Substitutions in a minibinder against the Nip7 PUA domain

The target was the PUA domain of the 60S ribosome subunit biogenesis protein Nip7 from Schizosaccharomyces pombe.

Target sequence: RYKIWVKSNGEMPFLYGNHVLKAHVGRITDDTPQHQGVVIYSMNDTPLGFGVTARSTLELRRLEPTAIVAFHQADVG

Starting minibinder: SELKKEAMRLIREYVREPASKELKEKPYQSMKDTIDLLSERMARDVVKELRRKAKENGGKLTFREAFRVIYSVIERYQQ

Structure prediction before any mutation:
């Protein structure tokens, strides 16, 4: 149900096991809670893996570009 | 900034593991886009850590290690 789509430049870092930065988020589901399990997608709807949010959807707009918004848990690579 | 340019120069110097000819620039562009987001202080730390990690590894890094250096600095600044 809860999802984050990462921009093209955020795909490779995630597949290498790194967390998702605010600047790399292209889209997030509405009302996603903090500490929520999410599926990580490319902007082309290709599933990349699984993460846990560090921040809620509402918080994202106030974050610095380098703020971590989701922790990496697993990936397809 | 000169620090961000230096970080990319070090990455290209130390990383000797291109994926393939078709994908050769993609990891470097992703790292550059990420480095461009950094503050000058963060960029200074990345330059310092790239040199340290490469020295530990005999003067070379993988793409994974280079990304890990960048992201470890970012994590340090999260609180």
């Amino acid at each position: 149900r809860y999802k984050i789509w990462v921009k093209s430049n955020g795909e490779m870092p995630f597949l290498y096991g790194n967390h998702v930065l605010k600047a790399h988020v292209g889209r997030i589901t509405d009302d996603t809670p903090q500490h929520q399990g999410v599926v990580i997608y490319s902007m082309n709807d290709t599933p990349l893996g699984f993460g846990v949010t560090a921040r809620s959807t509402l918080e994202l707009r106030r974050l610095e570009p380098t703020a971590i918004v989701a922790f990496h848990q697993a990936d397809v690579g | 900034s000169e620090l961000k340019k230096e970080a990319m120069r070090l990455i290209r110097e130390y990383v000797r593991e291109p994926a393939s000819k078709e994908l050769k620039e993609k990891p470097y562009q992703s790292m550059k886009d990420t480095i461009d987001l950094l503050s000058e202080r963060m960029a200074r730390d990345v330059v310092k850590e790239l040199r340290r990690k490469a020295k530990e590894n005999g003067g070379k890094l993988t793409f994974r290690e280079a990304f890990r250096v960048i992201y470890s600095v970012i994590e340090r600044y999260q609180q």

All structures and binding effects described here were computed rather than measured.

The first variant combined Leu37Met, Phe67Gln and Ile74Val, and computed binding went down sharply. In the starting binder, Leu37 had rested against the target's Ala23, Phe67 against its Met12, Pro13 and Tyr16, and Ile74 against its Leu21 and Thr66. The variant could not be placed reliably on the target. Putting polar glutamine on a largely hydrophobic patch was a plausible cause, although the three substitutions could not be separated.

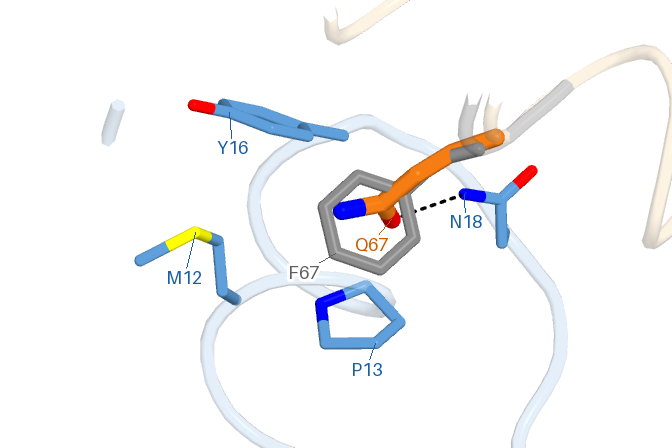
Phe67Gln, with the old side chain in gray, the new one in orange, and target Met12, Pro13, Tyr16 and Asn18 in blue. These views use one predicted model apiece and draw its polar contacts as dashes; the description keeps to bonds found in a majority of the models.

Leu23Lys and Thr34Ile came next, again on the starting design, and the predicted effect was positive. Both lay in the binder's second helix. Position 23 had no consistent target contact before or after, but where Thr34 had only grazed target Leu21 and His24, Ile34 settled against His24. The larger, nonpolar side chain may have covered that ring better, though its contribution was not isolated. Binder Leu37 also shifted from target Ala23 to Pro65. This variant became the running best.

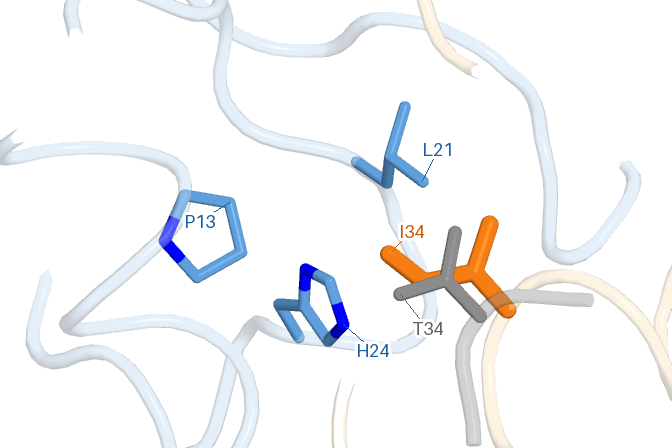
Thr34Ile beside target Pro13, Leu21 and His24.

With Phe63Leu and Gln78Phe, both in the fourth helix, the design was expected to be a weaker binder than the running best. Leu63 still leaned on target Tyr16. Phe78 lay against target Ile68 and Phe71, but its ring could not reproduce the hydrogen bonds from Gln78 to the backbone of target Thr66 and Ile68. The lost bonds, the bulky ring or the smaller residue at 63 could each have contributed.

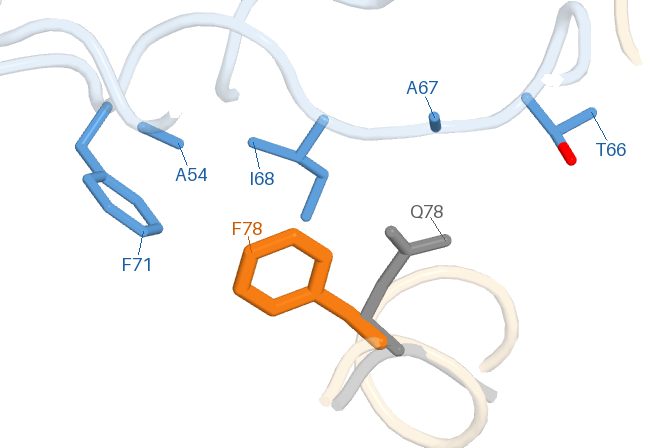
Gln78Phe with target Ala54, Thr66, Ala67, Ile68 and Phe71.

Pairing Phe63Val with Phe67Ile left computed binding about where it was. Binder position 63 traded target Tyr16 for Met12, while Ile67 held on to target Met12 and Tyr16 and let go of Pro13. Binder Ser30 picked up that proline, and binder Lys26 formed a salt bridge with target Glu11. Branched hydrophobic side chains apparently could stand in for the rings here, but with no gain, neither was kept.

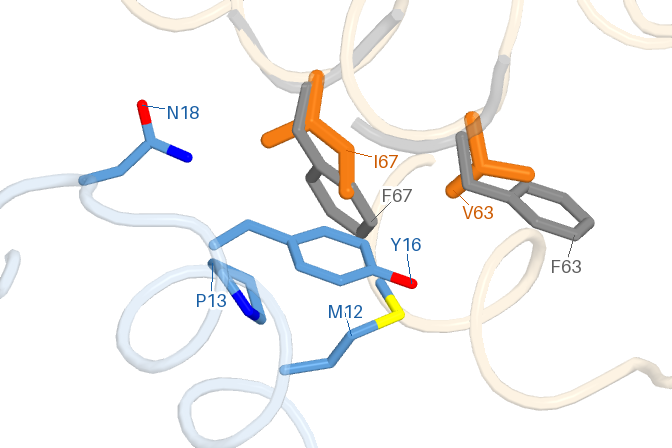
Phe67Ile and Phe63Val near target Met12, Pro13, Tyr16 and Asn18.

The variant carrying Phe67His and Glu75Lys was far inferior by the score. His67 stayed against target Pro13 and Tyr16 but lost Met12, and Lys75 gave up the contact Glu75 had made with target His19. Hydrogen bonds from binder Ser30 to the target's Asn9 backbone and from binder Arg68 to target Asn18 also disappeared. Histidine is aromatic but much more polar than phenylalanine, so it may have suited the patch poorly. The charge reversal at 75 could also have mattered.

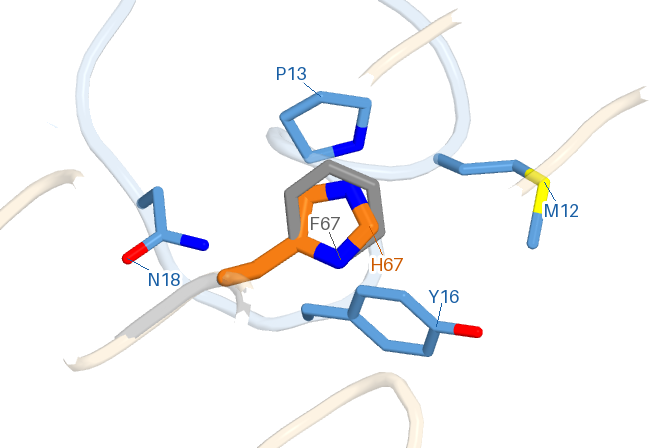
Phe67His facing target Met12, Pro13, Tyr16 and Asn18.

Ala19Leu, tried alone, had a slightly positive predicted effect. Neither alanine nor leucine made lasting contact with the target from this binder loop. Elsewhere, binder Lys26 gained a salt bridge to target Glu11, and binder Glu75 lost touch with target His19. Any benefit was presumably indirect. Leu19 joined Lys23 and Ile34 in the running best.

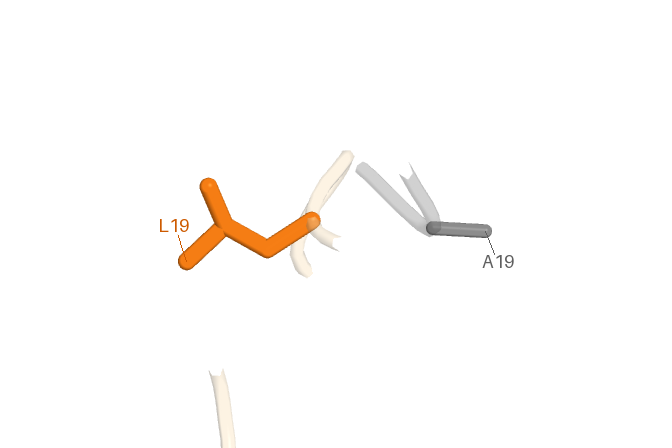
Ala19Leu, with the old binder laid onto the new pose and no target residue near enough to draw.

Computed binding went up when Glu17Asp, Pro27Ala and Gln78Asn were added together. Binder loop position 17 remained without a stable contact, and Ala27 touched target Met12 as proline had. Asn78 preserved the hydrogen bonds to the backbone of target Thr66 and Ile68 while adding contact with Ala67. Nearby, binder Ile74 regained target Thr66, and binder Glu75 regained target His19. The shorter amide may have let the fourth helix sit closer, and alanine may have steadied the second, but no single substitution could be credited. All three were carried forward.

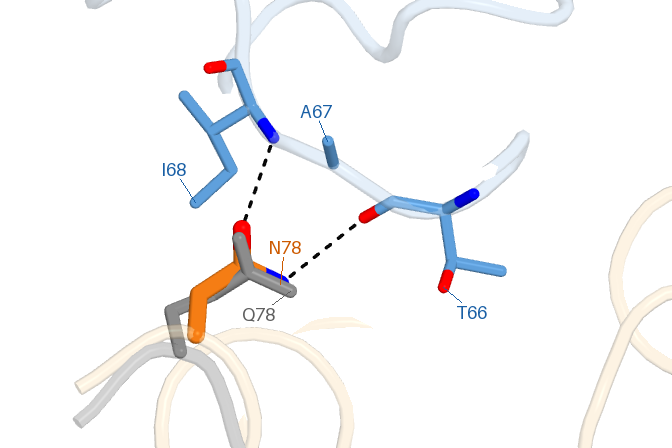
Gln78Asn alongside target Thr66, Ala67 and Ile68.

The next variant introduced Ile34Gln and Ile74Ser and was expected to be a much weaker binder. Ile34 had pressed against target His24, and Ile74 against target Leu21 and Thr66, whereas their polar replacements only brushed the surface. Binder Tyr71 gained a hydrogen bond to target His24, but those from binder Asp33 to target Asn9 and from binder Asn78 to the target's Ile68 backbone were lost. Reduced hydrophobic packing seemed the likeliest explanation.

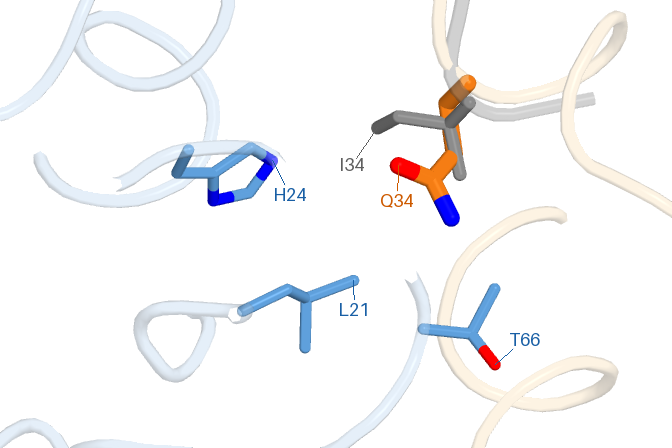
Ile34Gln near target Leu21, His24 and Thr66.

For Lys26Leu, Met42Arg and Phe67Arg, the predicted effect was strongly negative. No dependable model of the complex emerged, leaving only the old contacts as clues. Leucine could not maintain the salt bridge from Lys26 to target Glu11, and arginine brought a charge to where Phe67 had covered target Met12, Pro13 and Tyr16. Met42, in the binder's third helix, had hardly reached target Thr66. The result fitted a need for a nonpolar residue at 67 without proving it.

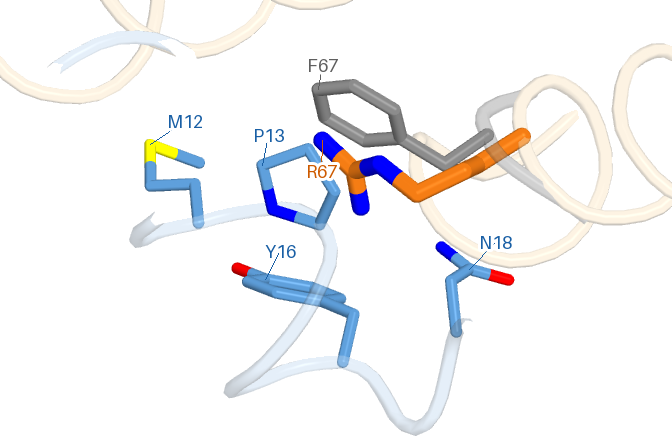
Phe67Arg with target Met12, Pro13, Tyr16 and Asn18.

Val47Ile made no appreciable difference by the score. This position in the binder's third helix did not engage the target with either side chain, which probably explained why an extra carbon mattered so little. Binder Glu75 slipped away from target His19, and the running best kept its valine.

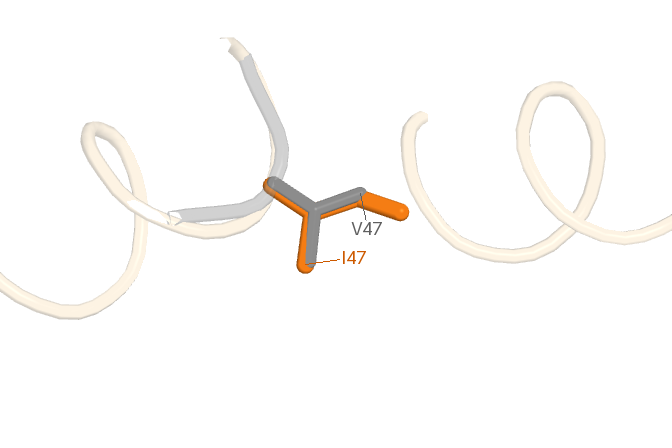
Val47Ile, with no target residue close enough to show.

After Asp33Gln, Ile34Leu and Tyr71Leu, computed binding fell steeply. Gln33 touched target Asn9 without the hydrogen bond aspartate had made, and position 34 moved from target His24 to Pro13. Tyr71 had spanned target Pro13, Asn18 and Leu21, while Leu71 met Asn18 and His19. The binder also lost the Lys26 salt bridge and the Ser30 hydrogen bond. Leucine may have been unable to fill the space of the broad tyrosine ring, though the changes on the second helix could have been as costly.

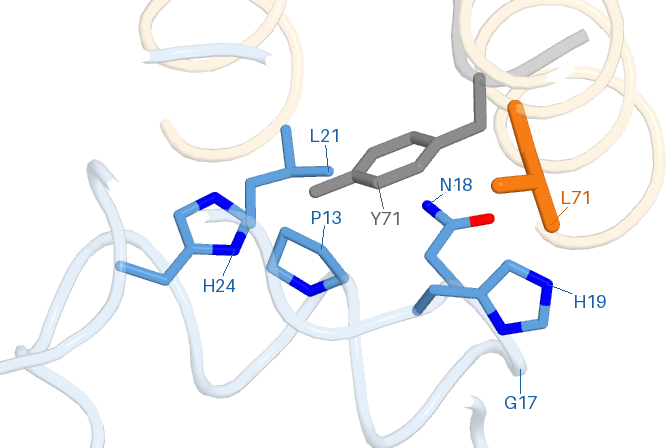
Tyr71Leu among target Pro13, Gly17, Asn18, His19, Leu21 and His24.

On its own, Asn78Met had a roughly neutral predicted effect. Methionine stayed against target Ile68 but gave up Ala67 and the hydrogen bonds to the target backbone, while binder Ile34 gained contact with target Leu21. Nonpolar packing may have compensated, which suggested that lost hydrogen bonds alone had not explained the earlier Phe78 variant. Asn78 was retained.

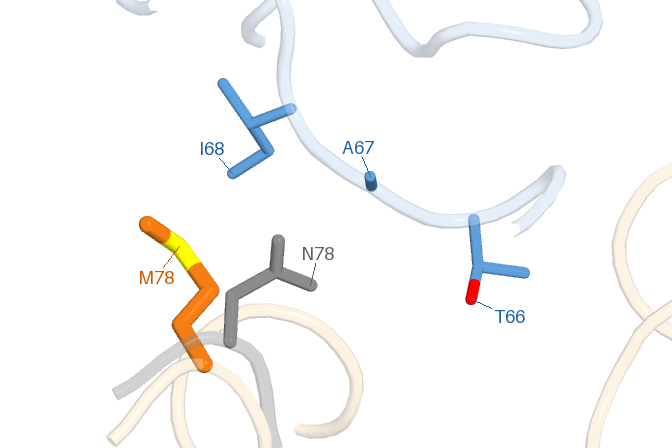
Asn78Met next to target Thr66, Ala67 and Ile68.

The Ala66Val variant was expected to bind about as well as the running best. Although it neighbored Phe67 in the binder's fourth helix, position 66 made no persistent target contact in either form. Binder Met42 gained contact with target Thr66 as binder Phe63 lost target Tyr16, perhaps an even exchange. The substitution was not adopted.

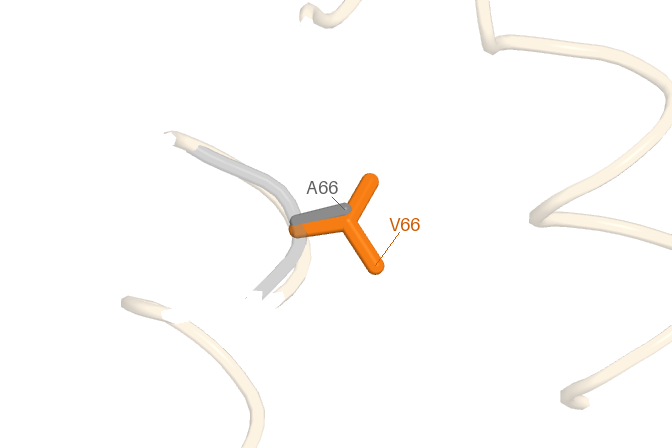
Ala66Val, with no target residue within drawing range.

With Glu75His, computed binding was essentially unchanged. Glutamate had rested on target His19, whereas histidine only skimmed His19 and Ile68. Binder Lys26 lost target Glu11 and Met12, and binder Arg68 lost its hydrogen bond to target Asn18. These contacts apparently added little, as is common for flexible surface side chains that interact just as readily with water. Glu75 stayed.

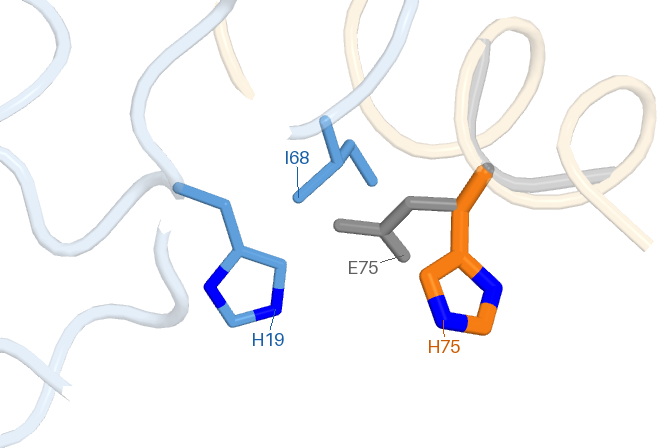
Glu75His beside target His19 and Ile68.

The best design overall came from the seventh variant and carried Glu17Asp, Ala19Leu, Leu23Lys, Pro27Ala, Thr34Ile and Gln78Asn. It was far superior to the start by the score, and its interface was predicted with confidence. In that model, binder Lys23 also reached target Met12.

Final sequence: SELKKEAMRLIREYVRDPLSKEKKEKAYQSMKDIIDLLSERMARDVVKELRRKAKENGGKLTFREAFRVIYSVIERYNQ

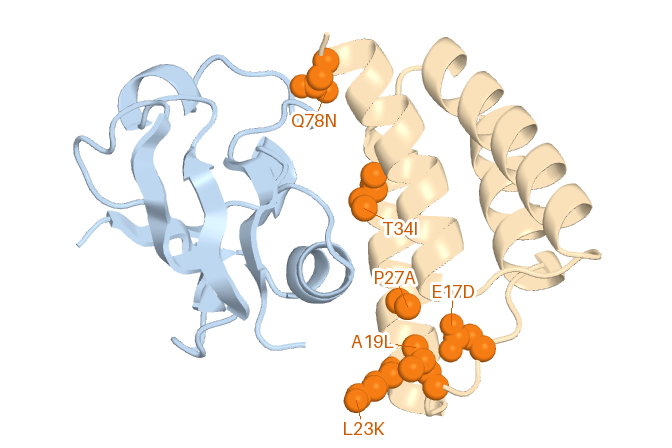
The final complex, with the target in pale blue, the binder in pale orange and the side chains that differ from the start as orange spheres.

For this target, the predictions favored a hydrophobic center built from the binder's second and fourth helices. Phe67 covered the target's Met12, Pro13 and Tyr16, Tyr71 spanned its Pro13, Asn18 and Leu21, Ile74 met its Leu21 and Thr66, and Ile34 lay on its His24. Nonpolar character seemed to matter more than a ring at 67, since isoleucine was tolerated there alongside Val63.

Around that center, the favored binder used small polar side chains, with Ser30 and Asp33 hydrogen bonding to target Asn9, and Asn78 to the backbone of target Thr66 and Ile68. The edge appeared more forgiving, accepting methionine at binder position 78 or histidine at 75. The predictions argued against polar or charged residues at 67, polar replacements for the isoleucines at 34 and 74, and trading Tyr71 for leucine, although each of those warnings came from variants with several substitutions.